Walking through a designed minibinder against the HTH crp-type domain-containing protein of Helicobacter anseris

The target is the HTH crp-type domain-containing protein from Helicobacter anseris, and the binder is a minibinder of 90 residues.

Target sequence: MNSNRGLEMHSFIAHWIDSLMLKDLDLKQHILKALVNKNFINKERLYIDTQMCKGLLFILDGKARIFSLSKQGREIDLFYLDAGECCILSANCVYNSVEMDIILEFMQDTKTAILPSSILHILKDNIIFQNFLTHLLTKRLSQTITTLNITNFKSLSYKFSQFALKNMQNNSLYITHQELSNHLGSTRESLTRLLKKLEKQGIVKNLRKEIKIQDIDALKNLN

Starting binder sequence: MSEEELLEKFAEFLKAYRVFEDALGALFDEYGPDSDEAQVFKKQLKIFEKSLRKLVKQYREILKRHPEILKELEEEFEDNEFIRELFKLR

The structures described here are computed models, and the outcomes are likewise computed predictions of binding, not laboratory measurements.

The first mutant carried F13M, in the binder's first helix, and its predicted affinity was essentially unchanged, so the starting design remained the current lead. F13 had lain against T134, L137, T138 and L141 of the target. M13 kept its contacts with T134 and T138 but no longer reached the two leucines. Methionine is also hydrophobic, which may be why the swap cost so little in the prediction.

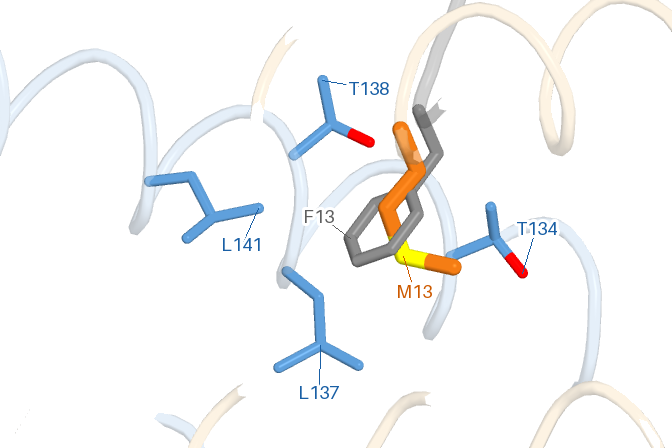
Close-up of F13M, with the old side chain in gray, the new one in orange and target residues T134, L137, T138 and L141 in blue. Dashes in these pictures mark polar contacts in a single prediction; the description keeps to bonds found in a majority of the models.

Next came K43S, in the binder's second helix, and again the predicted effect was neutral; the starting design stayed in the lead. K43 had formed a salt bridge with the target's D101. Serine is short and uncharged, so it could not replace that pairing, and S43 made no lasting contact with the target. The unchanged prediction suggests that this salt bridge contributed little to the modelled binding.

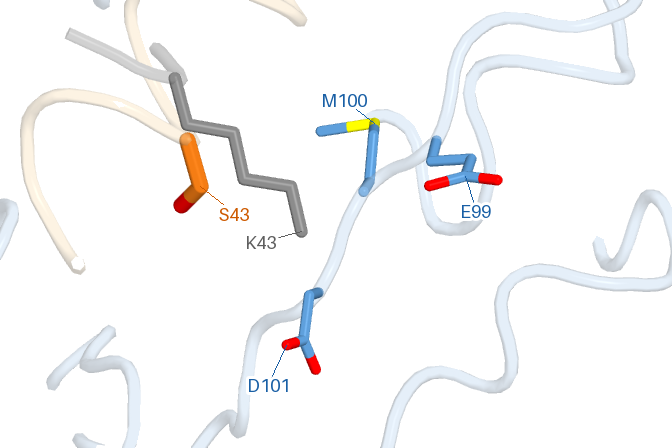
Close-up of K43S, with target residues E99, M100 and D101.

The third mutant combined L6N and E30Y, both in the first helix. Together they left predicted binding about where it was, and the current lead was kept. L6 had packed against the target's I127 and N131, and its backbone had hydrogen-bonded to N131; N6 touched only I127. E30 had sat at the edge of the interface with only faint contact to N152, L156 and G185, and Y30 did no better, just grazing F153. A larger aromatic side chain is of little use if it finds no surface to cover, which may be the case here. Because the mutations were made together, their separate effects cannot be told apart.

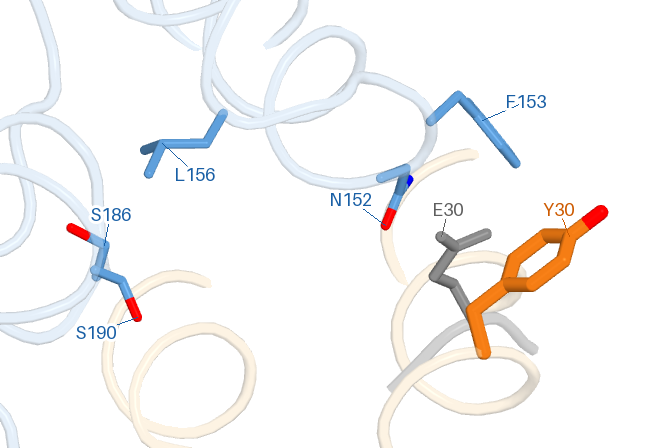
Close-up of E30Y, with target residues N152, F153, L156, S186 and S190.

K9D and E30Q, again both in the first helix, were then tried together on the starting design. This pair was predicted to strengthen binding, and the double mutant became the current lead. K9 had only packed against the target's N131. D9 instead hydrogen-bonded to both N131 and H135. Further along the helix, E30 had made only weak contact, whereas Q30 packed against N152 and S155 and hydrogen-bonded to S155. The new hydrogen bonds to polar partners are a plausible reason for the gain, though the pair does not show which mutation mattered more.

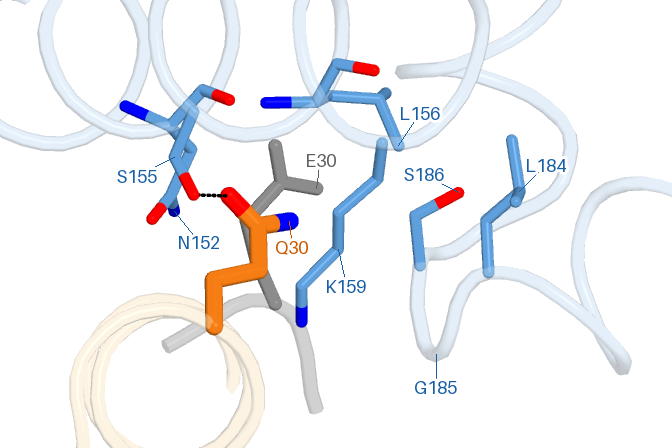
Close-up of E30Q, with target residues N152, S155, L156, K159, L184, G185 and S186.

With D9 and Q30 in place, L6Q was tested near the start of the first helix. The mutant showed no clear predicted gain or loss, so it was not carried forward. In this lead L6 packed against the target's N131; Q6 turned to I127 instead. One modest contact had been exchanged for another, which fits the flat result.

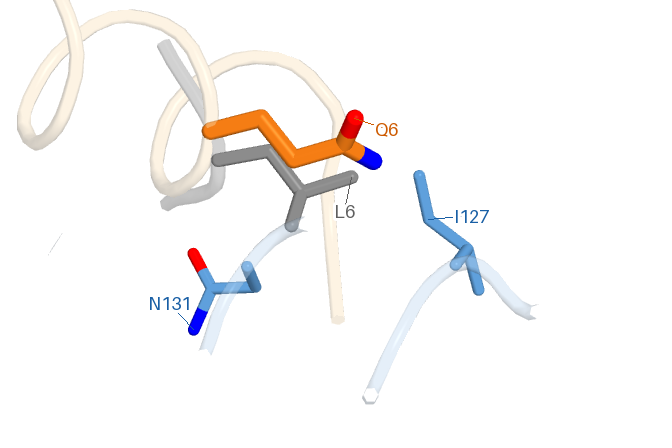
Close-up of L6Q, with target residues I127 and N131.

Q44M changed a residue in the middle of the second helix, and predicted affinity increased, making this mutant the new current lead. Q44 had packed against the target's L78 alone. M44 kept that contact and added M100. Both neighbors are hydrophobic, so nonpolar methionine probably suits them better than glutamine, whose polar end found no hydrogen-bonding partner on the target. As Q44M was the only mutation, the predicted gain can be assigned to it.

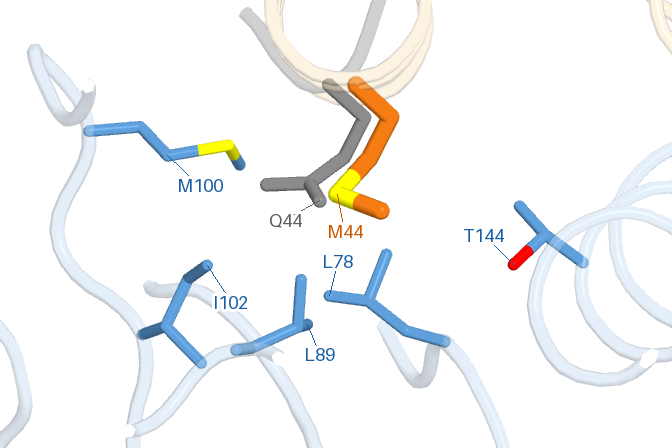
Close-up of Q44M, with target residues L78, L89, M100, I102 and T144.

The following mutant revisited two positions in the first helix, with D9H and Q30V made together. Here the predicted effect was negative, and the current lead was retained with D9 and Q30. H9 preserved the contacts of D9, packing against and hydrogen-bonding to the target's N131 and H135. The change was clearer at position 30. Q30 had packed against N152 and L156, and its side chain had hydrogen-bonded to the backbone of L156. V30 still packed against N152, but valine's side chain cannot hydrogen-bond; the only such bond there came from the binder's backbone, to K159. Elsewhere, S51 lost its packing on L137 and Y59 its hydrogen bond to T134. Losing the polar side chain at position 30 may explain part of the predicted loss, but D9H was present too and cannot be cleared.

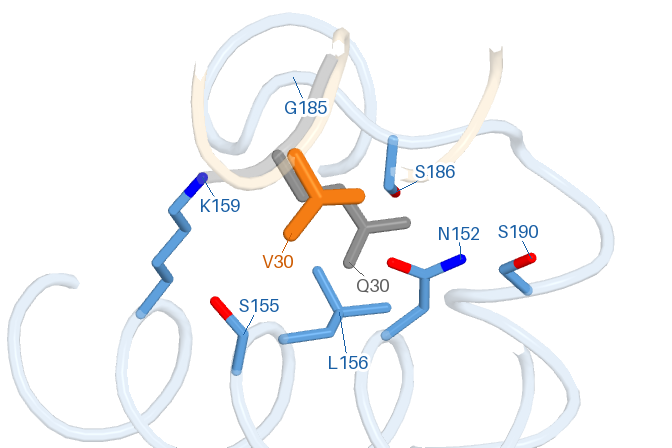
Close-up of Q30V, with target residues N152, S155, L156, K159, G185, S186 and S190.

Position 13 then came up again, this time as F13H. The mutant was predicted to bind more strongly, and it became the current lead. F13 had packed against the target's T134, L137 and L141. H13 packed against T134 and H135 and hydrogen-bonded to N131. Histidine is aromatic but also polar, so it could pair with N131 in a way that neither phenylalanine nor the methionine tried earlier could; this is a likely contributor to the gain. It may not be the whole story, because the binder as a whole shifted on the target. F20 picked up T138, A23 picked up I145 and D36 picked up I76, while M1 lost N131 and D9 lost its contacts with H135. The model does not separate the new hydrogen bond from the shift.

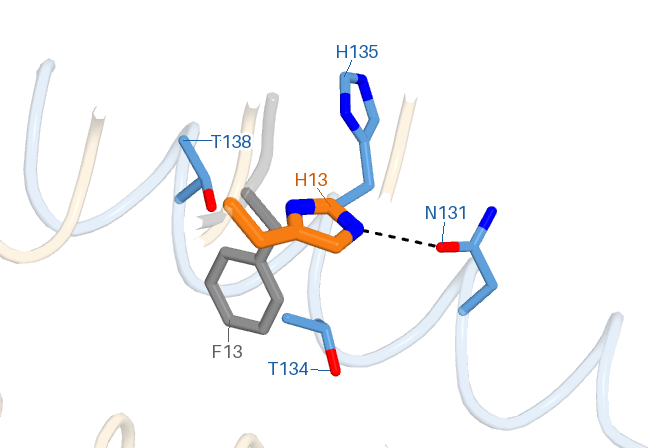
Close-up of F13H, with the old binder laid onto the new pose and target residues N131, T134, H135 and T138.

A26T, late in the first helix, was paired with D79E, in a loop of the binder. Predicted binding held steady, and the current lead stood. A26 had packed against the target's F153, and T26 added I150. D79 had been only marginally near K197, while the longer E79 packed against it. Both positions gained some contact, yet the prediction did not improve, and the contacts do not explain why.

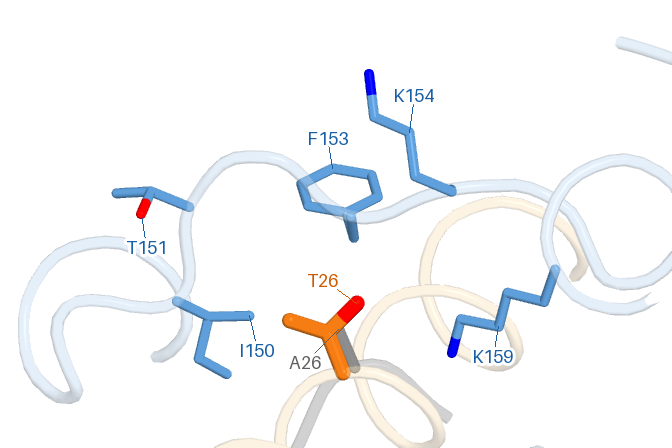
Close-up of A26T, with target residues I150, T151, F153, K154 and K159.

S51Y placed a large aromatic residue in the second helix. This mutant too was predicted to bind about as well as the current lead, which was left unchanged. S51 had hydrogen-bonded to the target's Y95 and T134 and packed against Y95. Y51 lost both hydrogen bonds but packed more widely, against I88, Y95, L133 and L137. Greater hydrophobic contact may have roughly offset the lost polar ones.

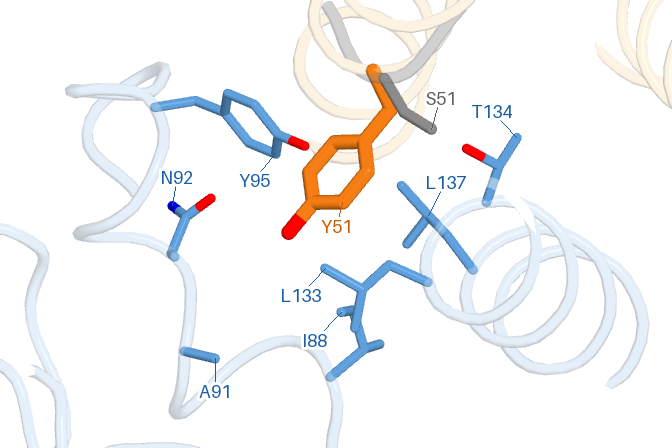
Close-up of S51Y, with target residues I88, A91, N92, Y95, L133, T134 and L137.

For D22L, in the first helix, there was no meaningful predicted change, and D22 was kept. D22 had packed against the target's S155, and L22 only brushed F153. Leucine is hydrophobic, but here it gained no firm contact to reward that character. Nearby, Q30 formed hydrogen bonds to T151, which may have helped to balance the loss.

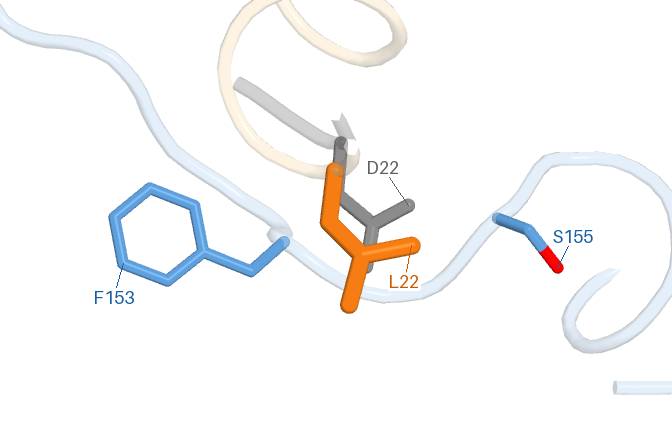
Close-up of D22L, with target residues F153 and S155.

G25Q, a little further along the same helix, also left predicted affinity level, and the current lead kept its glycine. G25 had been barely in contact with the target's G185, and Q25 made equally slight contact with S190 and R193. A longer polar side chain that settles on nothing would be expected to change little.

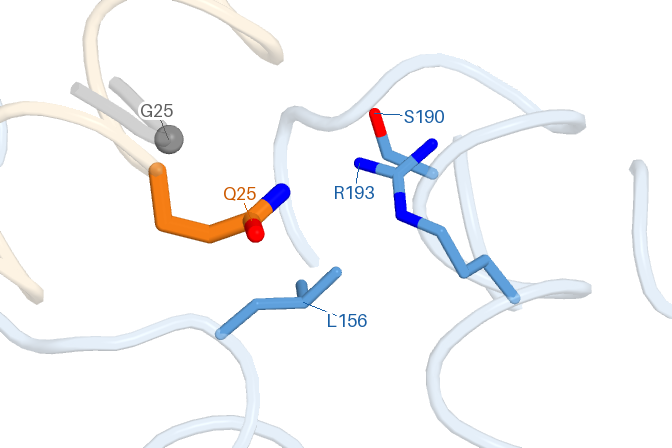
Close-up of G25Q, with target residues L156, S190 and R193.

F41Y, in the second helix, added a hydroxyl group to an aromatic ring. Predicted binding was neither stronger nor weaker to any clear degree, so F41 stayed. F41 had packed against the target's L141, T144 and I145; Y41 kept all three and added L148. The shared aromatic ring probably accounts for the similar result. Y41 formed no hydrogen bond with the target, and elsewhere D9 lost its contacts with N131 and S51 its hydrogen bond to Y95.

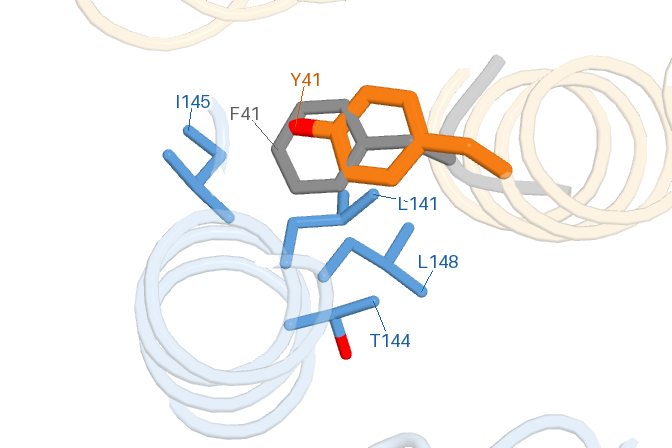
Close-up of F41Y, with target residues L141, T144, I145 and L148.

D9M and L27Y, both in the first helix, were tested together. The double mutant matched the current lead in predicted affinity and did not replace it. M9 still packed against the target's N131 but lost the hydrogen bond that D9 had made. L27 had packed against L148 and I150, and Y27 did the same. In the second helix, Q58 lost its contacts with K124 and Q130. The contacts alone would have suggested a small loss, and why none was predicted is unclear.

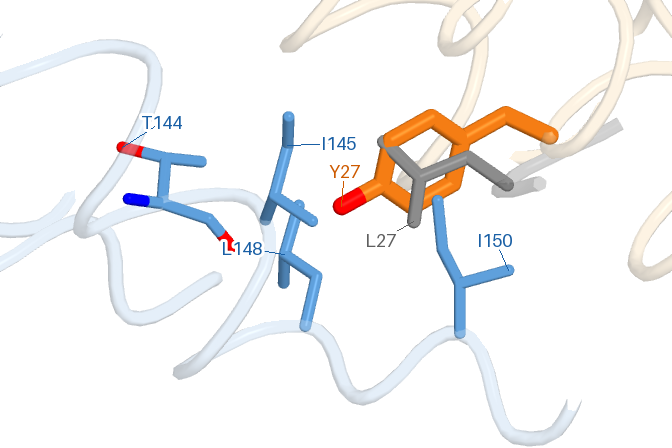
Close-up of L27Y, with target residues T144, I145, L148 and I150.

E81R reversed a charge in the binder's fourth helix. The predicted effect was negligible, and the current lead kept E81. Neither E81 nor R81 made a steady contact with the target, so little change would be expected.

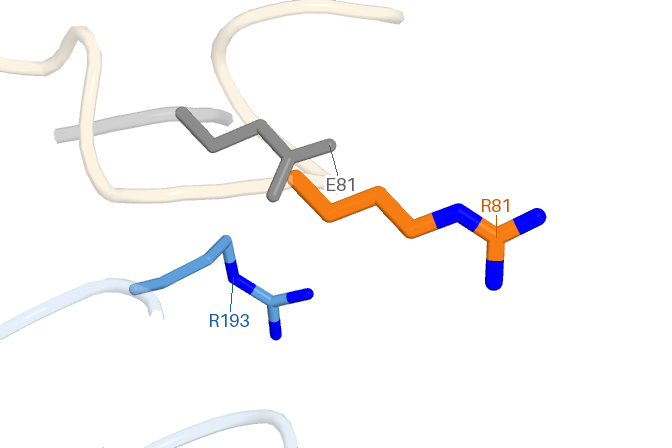
Close-up of E81R, with target residue R193.

The best design overall was therefore the mutant that gained F13H, on top of K9D, E30Q and Q44M. Its predicted binding was far stronger than that of the starting design.

Final binder sequence: MSEEELLEDFAEHLKAYRVFEDALGALFDQYGPDSDEAQVFKKMLKIFEKSLRKLVKQYREILKRHPEILKELEEEFEDNEFIRELFKLR

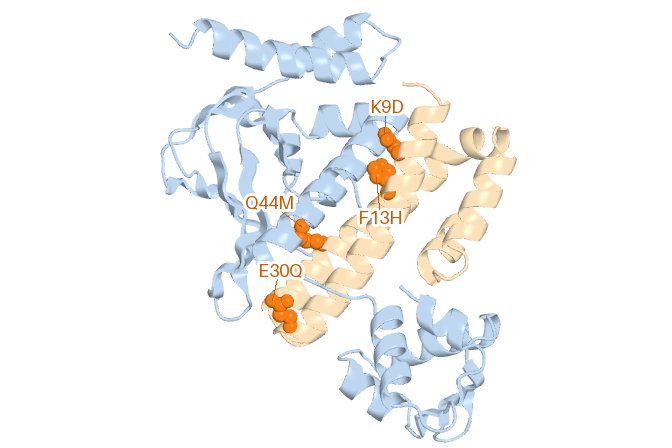
The whole final complex, with the target in pale blue, the binder in pale orange and the side chains that differ from the start as orange spheres.

What this target wants, as far as the predictions go, is a two-helix face that is greasy at its center and selectively polar at its edges. In the second helix, V40, F41, M44, I47 and F48 cover the target's hydrophobic surface around I76, L78, M100, L137 and L141. Position 44 gives the clearest lesson: nonpolar methionine was favored over glutamine. Position 41 accepts either phenylalanine or tyrosine. In the first helix, F20, A23 and L27 lie along L141, I145 and L148, and tyrosine was tolerated at 27 alongside D9M.

Near N131, the predictions favor histidine at position 13, where phenylalanine and methionine were about equal in the starting design. Aspartate at 9 arrived in a successful pair, but methionine later held level there alongside L27Y, so an acid is not shown to be essential. At position 30, glutamine is the reasonable choice and valine a doubtful one, though both were judged only in pairs. D36 and E37 both pair with the target's R74, a sensible match of charges that was never tested by mutation.

The predictions give little reason to spend effort on the salt bridge from K43, on positions 25 and 81, or on bulk at 22 and 51. What they advise against is an unpartnered polar side chain facing L78 and M100, and the assumption that more contact always brings a better prediction.